Reading the interface of a minibinder for a Fur family regulator

The starting design is a 65-residue helical minibinder that rests its first and third helices against a Fur family transcriptional regulator from Paenibacillus. All structures and binding effects here come from computer modelling, and none has been measured.

Target sequence: MPETSPASNRKNRRALQAADLERLNAMIHRLTAYGARITKQRKQTLLFFLEAPGFVSAMDVYYDLAKIYPGISYDTVYRNIRLFKELGFIEQFVYDDCVKFKMSCIHAQQEHYHLICVRCEKIISMHFEPTQLTAQLPDHFKPMQYRFDVYGHCSSCNE

Starting design: QEEKRELIRFIKDLLKELKRINPSLFKKVYREIQRQGRRNGGISIRELIRIIDMLQEILRKERRR

On the binder's first helix, Glu2, Arg5 and Glu6 meet the target's Val94, Asp97 and Val99, respectively. Binder Glu3 hydrogen-bonds to target Tyr78, Leu7 touches target Tyr74, and Phe10 lies among the target's Met59, Tyr62, Tyr63 and Tyr74. On the third helix, Ile45, Ile49 and Ile52 cover the target's surface around Tyr74 and Tyr78. Binder Asp53 hydrogen-bonds to the backbone of target Tyr74 and Asp75, and Gln56 to target Tyr62.

Each variant mutates the binder and is compared with the parent, the best design up to that point.

Q: Do Arg9Lys and Ile52Leu together make this binder stickier to the target?

A: No, it is predicted to be less sticky, so the parent stays. Arg9, on the first helix, only grazes target Asp97 and Cys98, and lysine makes no lasting contact. Leu52 still touches target Tyr74, though its different branching may fit the ring less well. The pair alone cannot show which mutation is responsible.

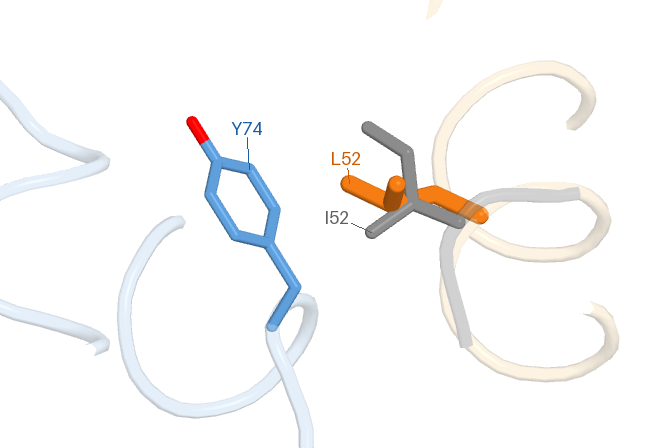
Ile52Leu beside target Tyr74, with the old side chain in gray, the new one in orange and the target in blue. Each close-up shows one of several predicted models, with close polar atoms joined by dashes; a bond that most other predictions lack is treated as absent in the text.

Q: Could Leu7Met weaken the interaction with the target?

A: Unlikely; it is predicted to strengthen it. This first-helix position trades contact with target Tyr74 for contact with Tyr78, while binder Glu3 loses its hydrogen bond to Tyr78. Methionine is flexible and its sulfur sits well against aromatic rings, which may explain the gain. This variant becomes the parent.

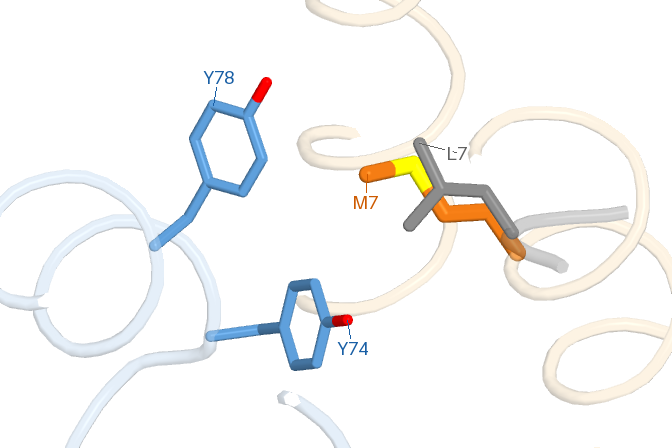
Leu7Met with target Tyr74 and Tyr78.

Q: Is Ile52Val bad news for binding?

A: Yes, predicted binding suffers badly, and the mutation is dropped. Valine still reaches target Tyr74 but is a carbon shorter, so it probably fills the space less completely. Elsewhere, binder Arg5 loses its salt bridge to target Asp97, and Glu3 regains its bond to target Tyr78.

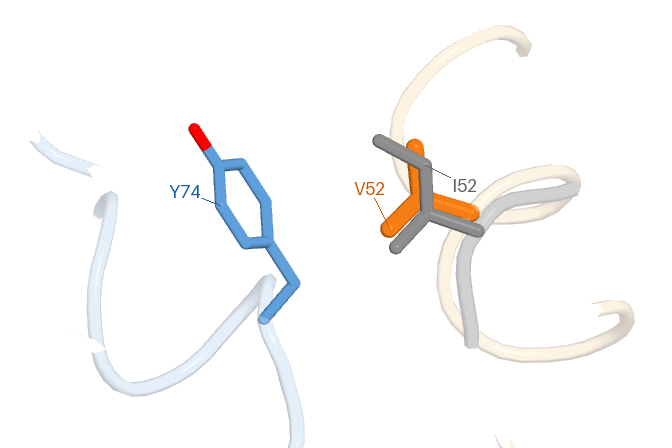
Ile52Val against target Tyr74.

Q: How does Arg20Lys alter the interaction between binder and target?

A: It leaves the modelled interaction essentially unaltered, and the parent stands. Both side chains are positive, and neither keeps hold of the target from this spot on the first helix. Binder Glu3 bonds to target Tyr78 here too, with no evident benefit.

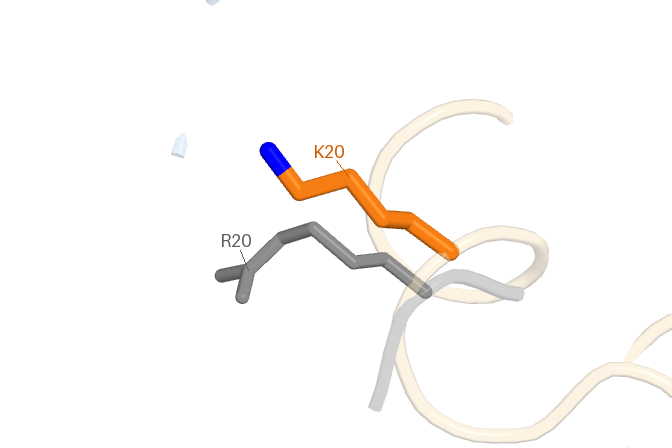
Arg20Lys, with no target residue near enough to draw.

Q: Does Asp53Asn tend to improve or spoil binding?

A: It is predicted to spoil it severely: the model cannot place the binder with any certainty, and Asp53 stays. The aspartate nestles against target Ser73 and Tyr74 and bonds to the backbone of Tyr74 and Asp75, where a loop turns into a helix. Exposed backbone NH groups at such sites welcome a negative charge. Asparagine is similar in size but neutral, so the carboxylate itself seems to matter.

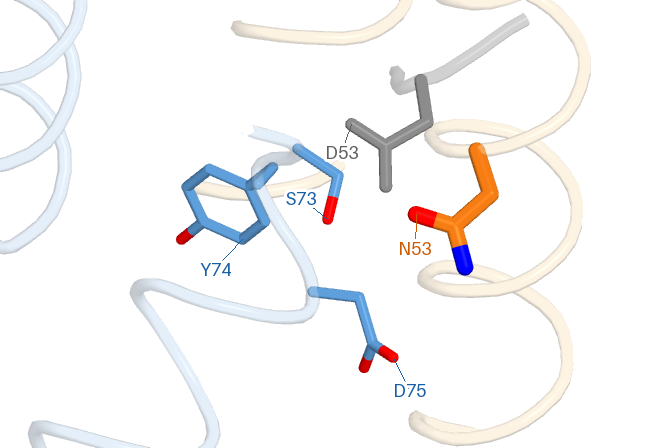
Asp53Asn near target Ser73, Tyr74 and Asp75.

Q: If Gln56Pro were adopted, would it be worth keeping for binding?

A: No, predicted binding declines sharply, and no reliable bound arrangement emerges. Gln56 leans on target Tyr62 and hydrogen-bonds to it. Proline cannot make that side-chain bond and lacks the backbone NH that a helix needs, so it may distort the third helix. The parent is kept.

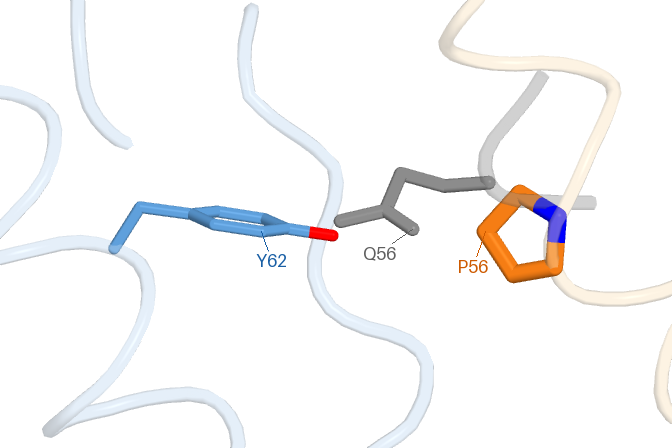
Gln56Pro near target Tyr62, with the variant laid onto the parent's pose.

Q: Does Glu6Asp make this binder stickier?

A: Yes, stickier in the prediction, and it joins the parent. Both residues touch target Cys98 and Val99 and hydrogen-bond to the Val99 backbone, so the contacts do not explain the gain. Perhaps the shorter side chain has less freedom to give up when it meets this strand.

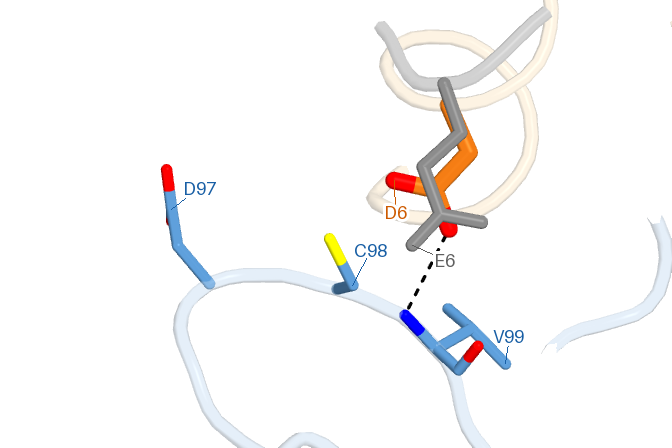
Glu6Asp beside target Asp97, Cys98 and Val99.

Q: Could Gln56Leu and Leu59Ile together weaken the interaction?

A: Unlikely; the pair is expected to strengthen it, and both are carried forward. Leu56 gives up the hydrogen bond to target Tyr62 but stays against that residue, and a nonpolar side chain plausibly suits its ring. Binder position 59, further along the third helix, has no stable target contact before or after. Binder Arg5 also settles against target Asp97. The credit belongs to the pair, since neither mutation is tested alone.

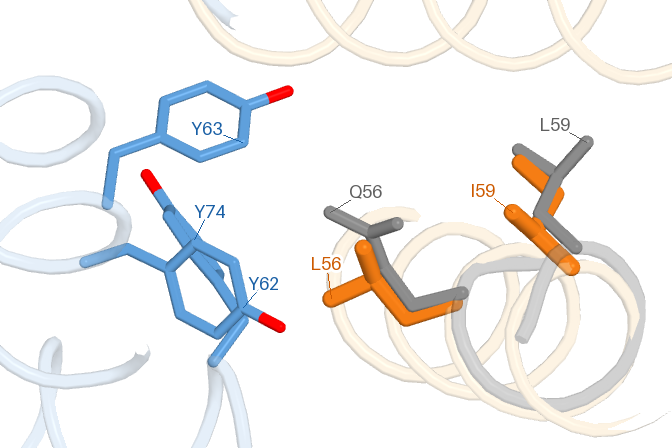
Gln56Leu and Leu59Ile with target Tyr62, Tyr63 and Tyr74.

Q: Is Arg9Lys on its own bad news for binding?

A: No, the prediction is neutral, and the parent stays. In this parent Arg9 forms a salt bridge with target Asp97. Lysine loses it, and binder Arg5 lets go of Asp97 as well, so these bridges appear to add little. That casts suspicion on Ile52Leu in the first variant, although the parent there was different.

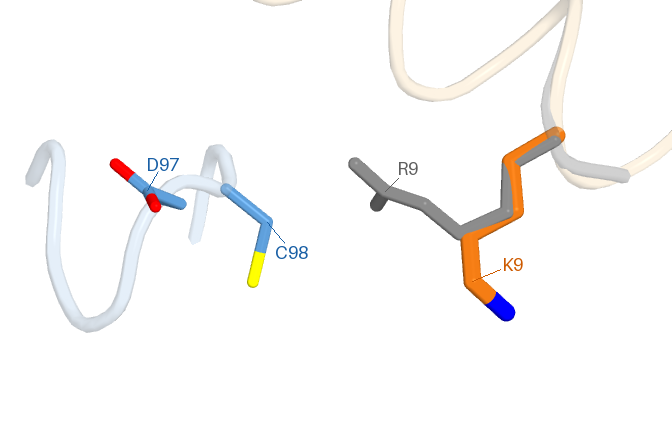
Arg9Lys near target Asp97 and Cys98.

Q: How do Asp6Asn and Glu17Met together alter the interaction?

A: The predicted interaction is diminished, so neither is kept. Asn6 still touches target Cys98 but loses Val99, including the backbone hydrogen bond. Position 17, further along the first helix, holds no lasting contact as either residue. Binder Arg9 loses its salt bridge, while Glu3 bonds to target Tyr78. The lost backbone bond is a plausible cause, though the pairing leaves that unproven.

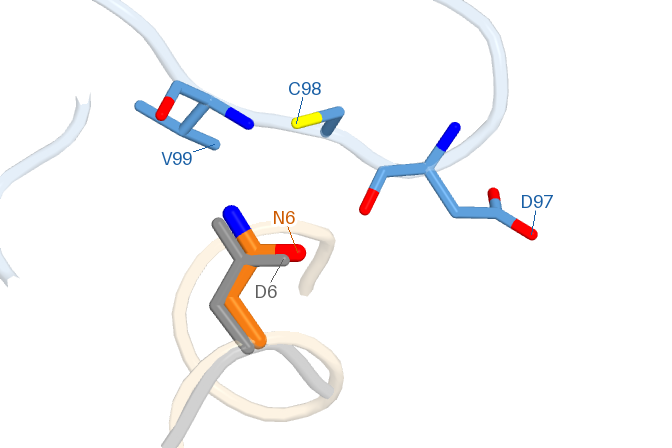
Asp6Asn with target Asp97, Cys98 and Val99.

Q: Do Arg9Tyr and Ile49Leu together tend to improve or spoil binding?

A: They tend to spoil it in the model, and the parent remains. Tyr9 exchanges the salt bridge to target Asp97 for contact with Val99. Leu49 keeps target Tyr74 but loses Asp75 and Tyr78. The binder also shifts: its Glu3 and Asp6 meet target Tyr78, while its Glu2 and Arg5 leave target Val94 and Asp97. Either mutation could drive this rearrangement.

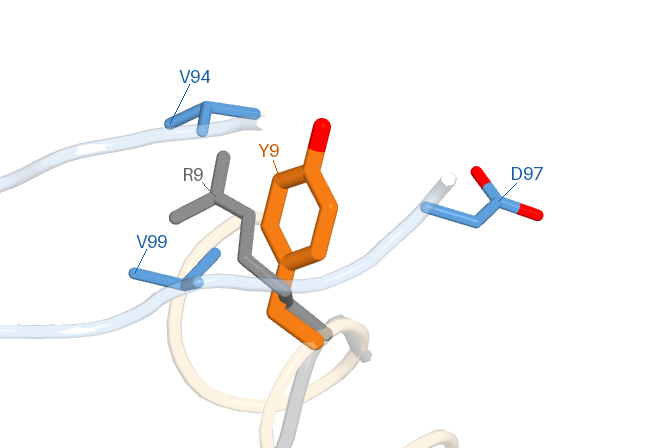
Arg9Tyr with target Val94, Asp97 and Val99, with the old binder laid onto the new pose.

Q: If Arg20Lys were adopted in the current parent, would it be worth keeping?

A: Not especially; predicted binding barely changes, and it is left out. Position 20 again has no firm partner on the target. Binder Asp6 loosens its contact with target Val99 and Arg9 loses its salt bridge, at no apparent cost.

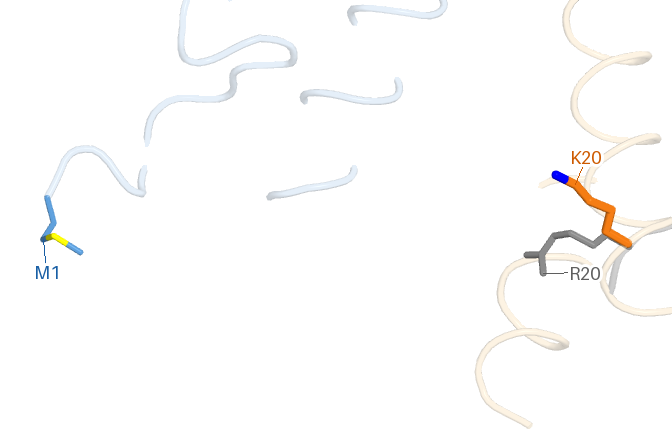
Arg20Lys with target Met1.

Q: Does Leu56Trp make this binder stickier?

A: No, it is predicted to be far less sticky, so Leu56 stays. Tryptophan touches target Tyr63 as well as Tyr62, and binder Glu3 bonds to target Tyr78, but binder Arg60 loses the hydrogen bond it makes to Tyr62 in the parent. The bulky ring may crowd this site. Touching more of the target does not guarantee a better fit.

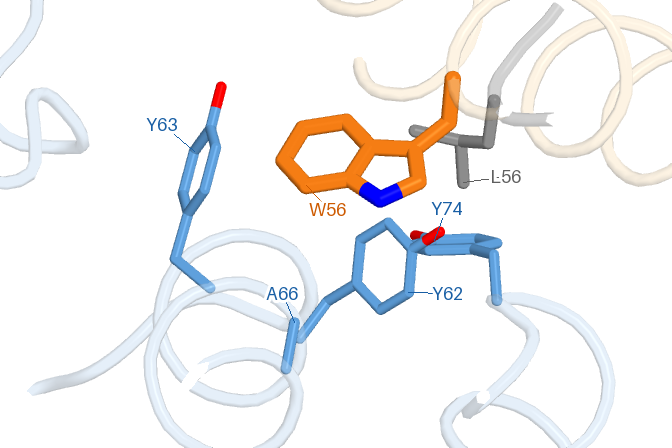
Leu56Trp among target Tyr62, Tyr63, Ala66 and Tyr74.

Q: Could Arg60Lys weaken the interaction?

A: Unlikely; it is expected to stay similar, and the parent is retained. Near the end of the third helix, lysine preserves the hydrogen bond to target Tyr62 and adds one to the backbone of target Pro70, while binder Arg9 loses its salt bridge. Either long, positive hydrogen-bond donor seems to serve here.

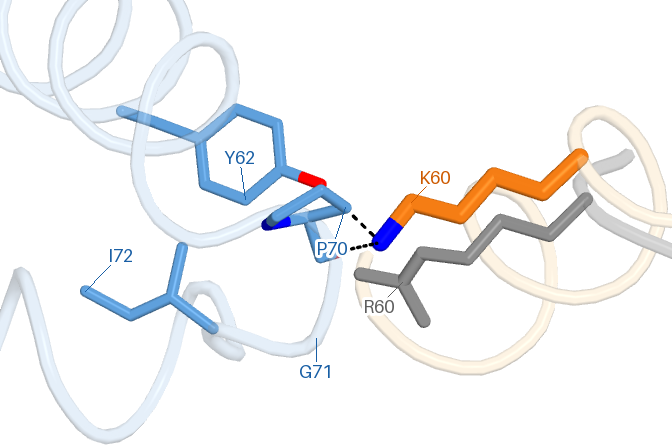
Arg60Lys with target Tyr62, Pro70, Gly71 and Ile72.

Q: Is Glu17Asp bad news for binding?

A: No, it is neutral news in the model, and the parent stays. Shortening this acidic side chain probably matters little because neither form holds on to the target. Binder Arg5 lies less snugly against target Asp97, without clear consequence.

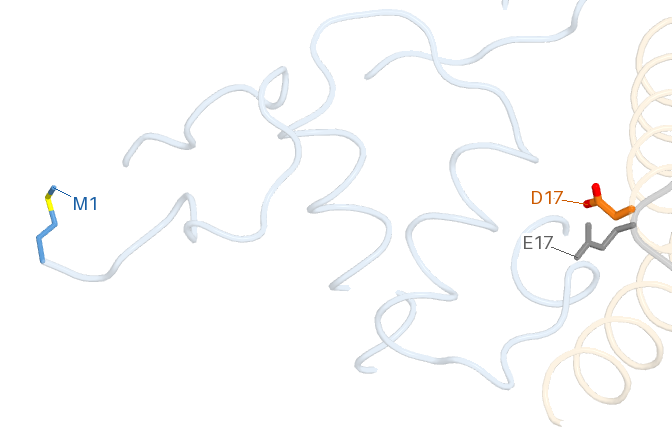
Glu17Asp with target Met1.

Q: How does Asp53Trp alter the interaction?

A: The predicted interaction is greatly diminished, with no trustworthy placement of the binder, and the mutation is discarded. Tryptophan brings a large ring where aspartate bonds to the backbone of target Tyr74 and Asp75. Its bulk may clash, but what it shares with asparagine is the missing carboxylate.

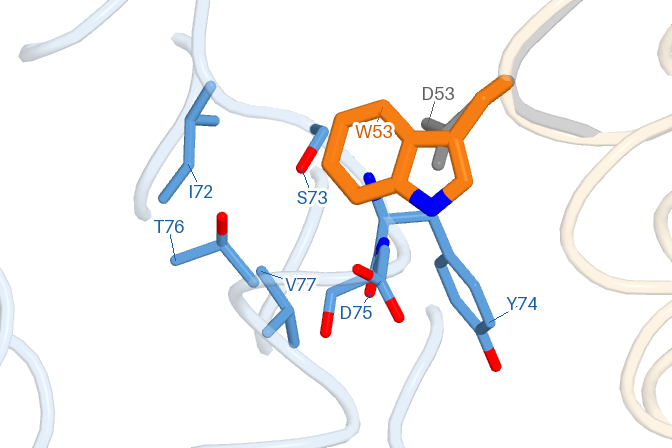
Asp53Trp by target residues Ile72 to Val77, with the variant laid onto the parent's pose.

Q: Does Glu17Leu tend to improve or spoil binding?

A: It seems to do neither in the prediction, so Glu17 stays. Leucine finds no lasting target contact, and the Arg9 salt bridge again disappears without penalty. This tolerance at position 17 points further toward Asp6Asn as the cause of the earlier loss with Glu17Met.

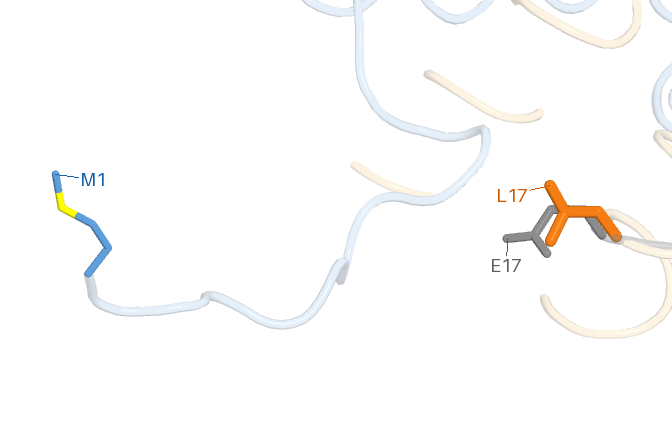
Glu17Leu with target Met1.

Q: If Glu2Asp and Glu17Arg were adopted together, would they be worth keeping?

A: Not especially; computed binding hardly moves, and the parent stands. Asp2 touches target Val94 as glutamate does. Arg17 gains a hydrogen bond to target Tyr63 and binder Glu3 one to Tyr78, while Arg5 eases away from target Asp97. The new bonds may be too exposed to water to help, or the mutations may offset each other.

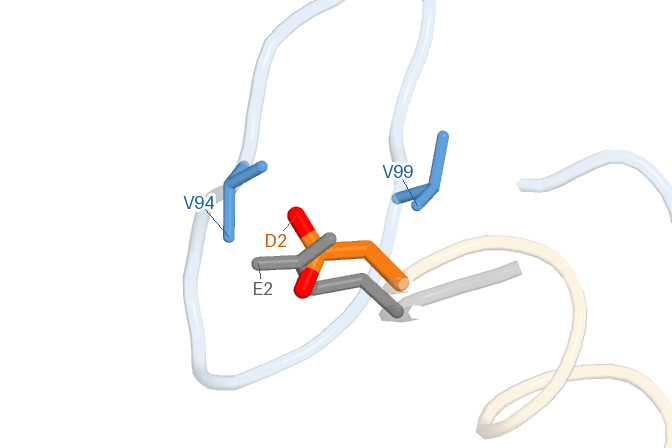
Glu2Asp with target Val94 and Val99.

Q: Does Ile49Arg make this binder stickier?

A: No, it is predicted to be much less sticky, and Ile49 stays. Isoleucine lies against target Tyr74, Asp75 and Tyr78. Arginine forms a salt bridge with Asp75 but leaves both tyrosines, and the binder sits in a different pose. The charge pair apparently cannot replace the nonpolar fit.

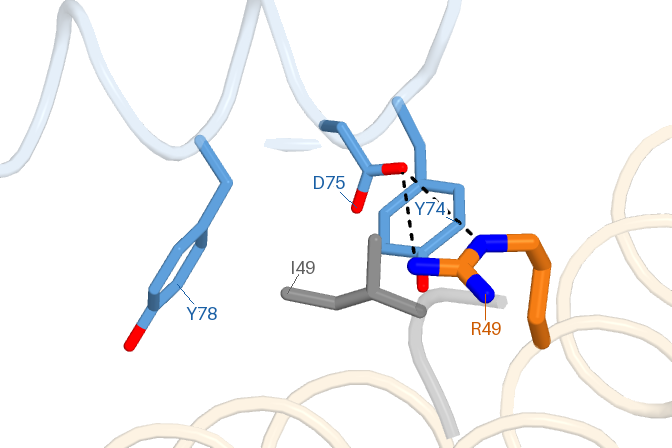
Ile49Arg with target Tyr74, Asp75 and Tyr78.

The best design overall carries Glu6Asp, Leu7Met, Gln56Leu and Leu59Ile. It is predicted to bind far better than the starting design, with a confidently modelled interface.

Final design: QEEKRDMIRFIKDLLKELKRINPSLFKKVYREIQRQGRRNGGISIRELIRIIDMLLEIIRKERRR

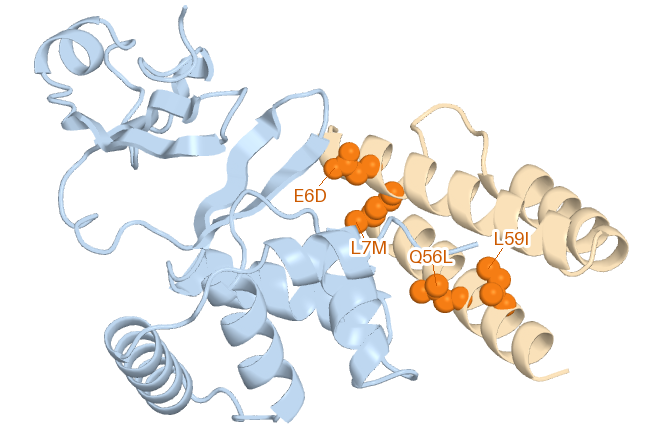
The final complex, with the target in pale blue, the binder in pale orange and the side chains that differ from the start as orange spheres.

For this target, the predictions favor well-fitted nonpolar side chains against its tyrosines. Binder Ile49 and Ile52 cover target Tyr74, while Met7, Ile45 and Ile49 meet Tyr78. Binder Phe10 lies among target Met59, Tyr63 and Tyr74, although neither it nor Ile45 is tested by mutation. At target Tyr62, the favored arrangement is leucine at binder position 56, introduced together with Ile59, and arginine or lysine at 60.

The predictions also favor short acidic side chains at the target's exposed backbone: binder Asp53 for Tyr74 and Asp75, and binder Asp6 for Val99. Binder positions 17 and 20 appear tolerant, and the salt bridges to target Asp97 look dispensable. The changes to avoid in the binder are removing the carboxylate at 53, shrinking Ile52, putting arginine at 49, and placing proline or tryptophan at 56. Leucine at 49 or 52 and asparagine at 6 also deserve caution, though each appears only alongside another mutation.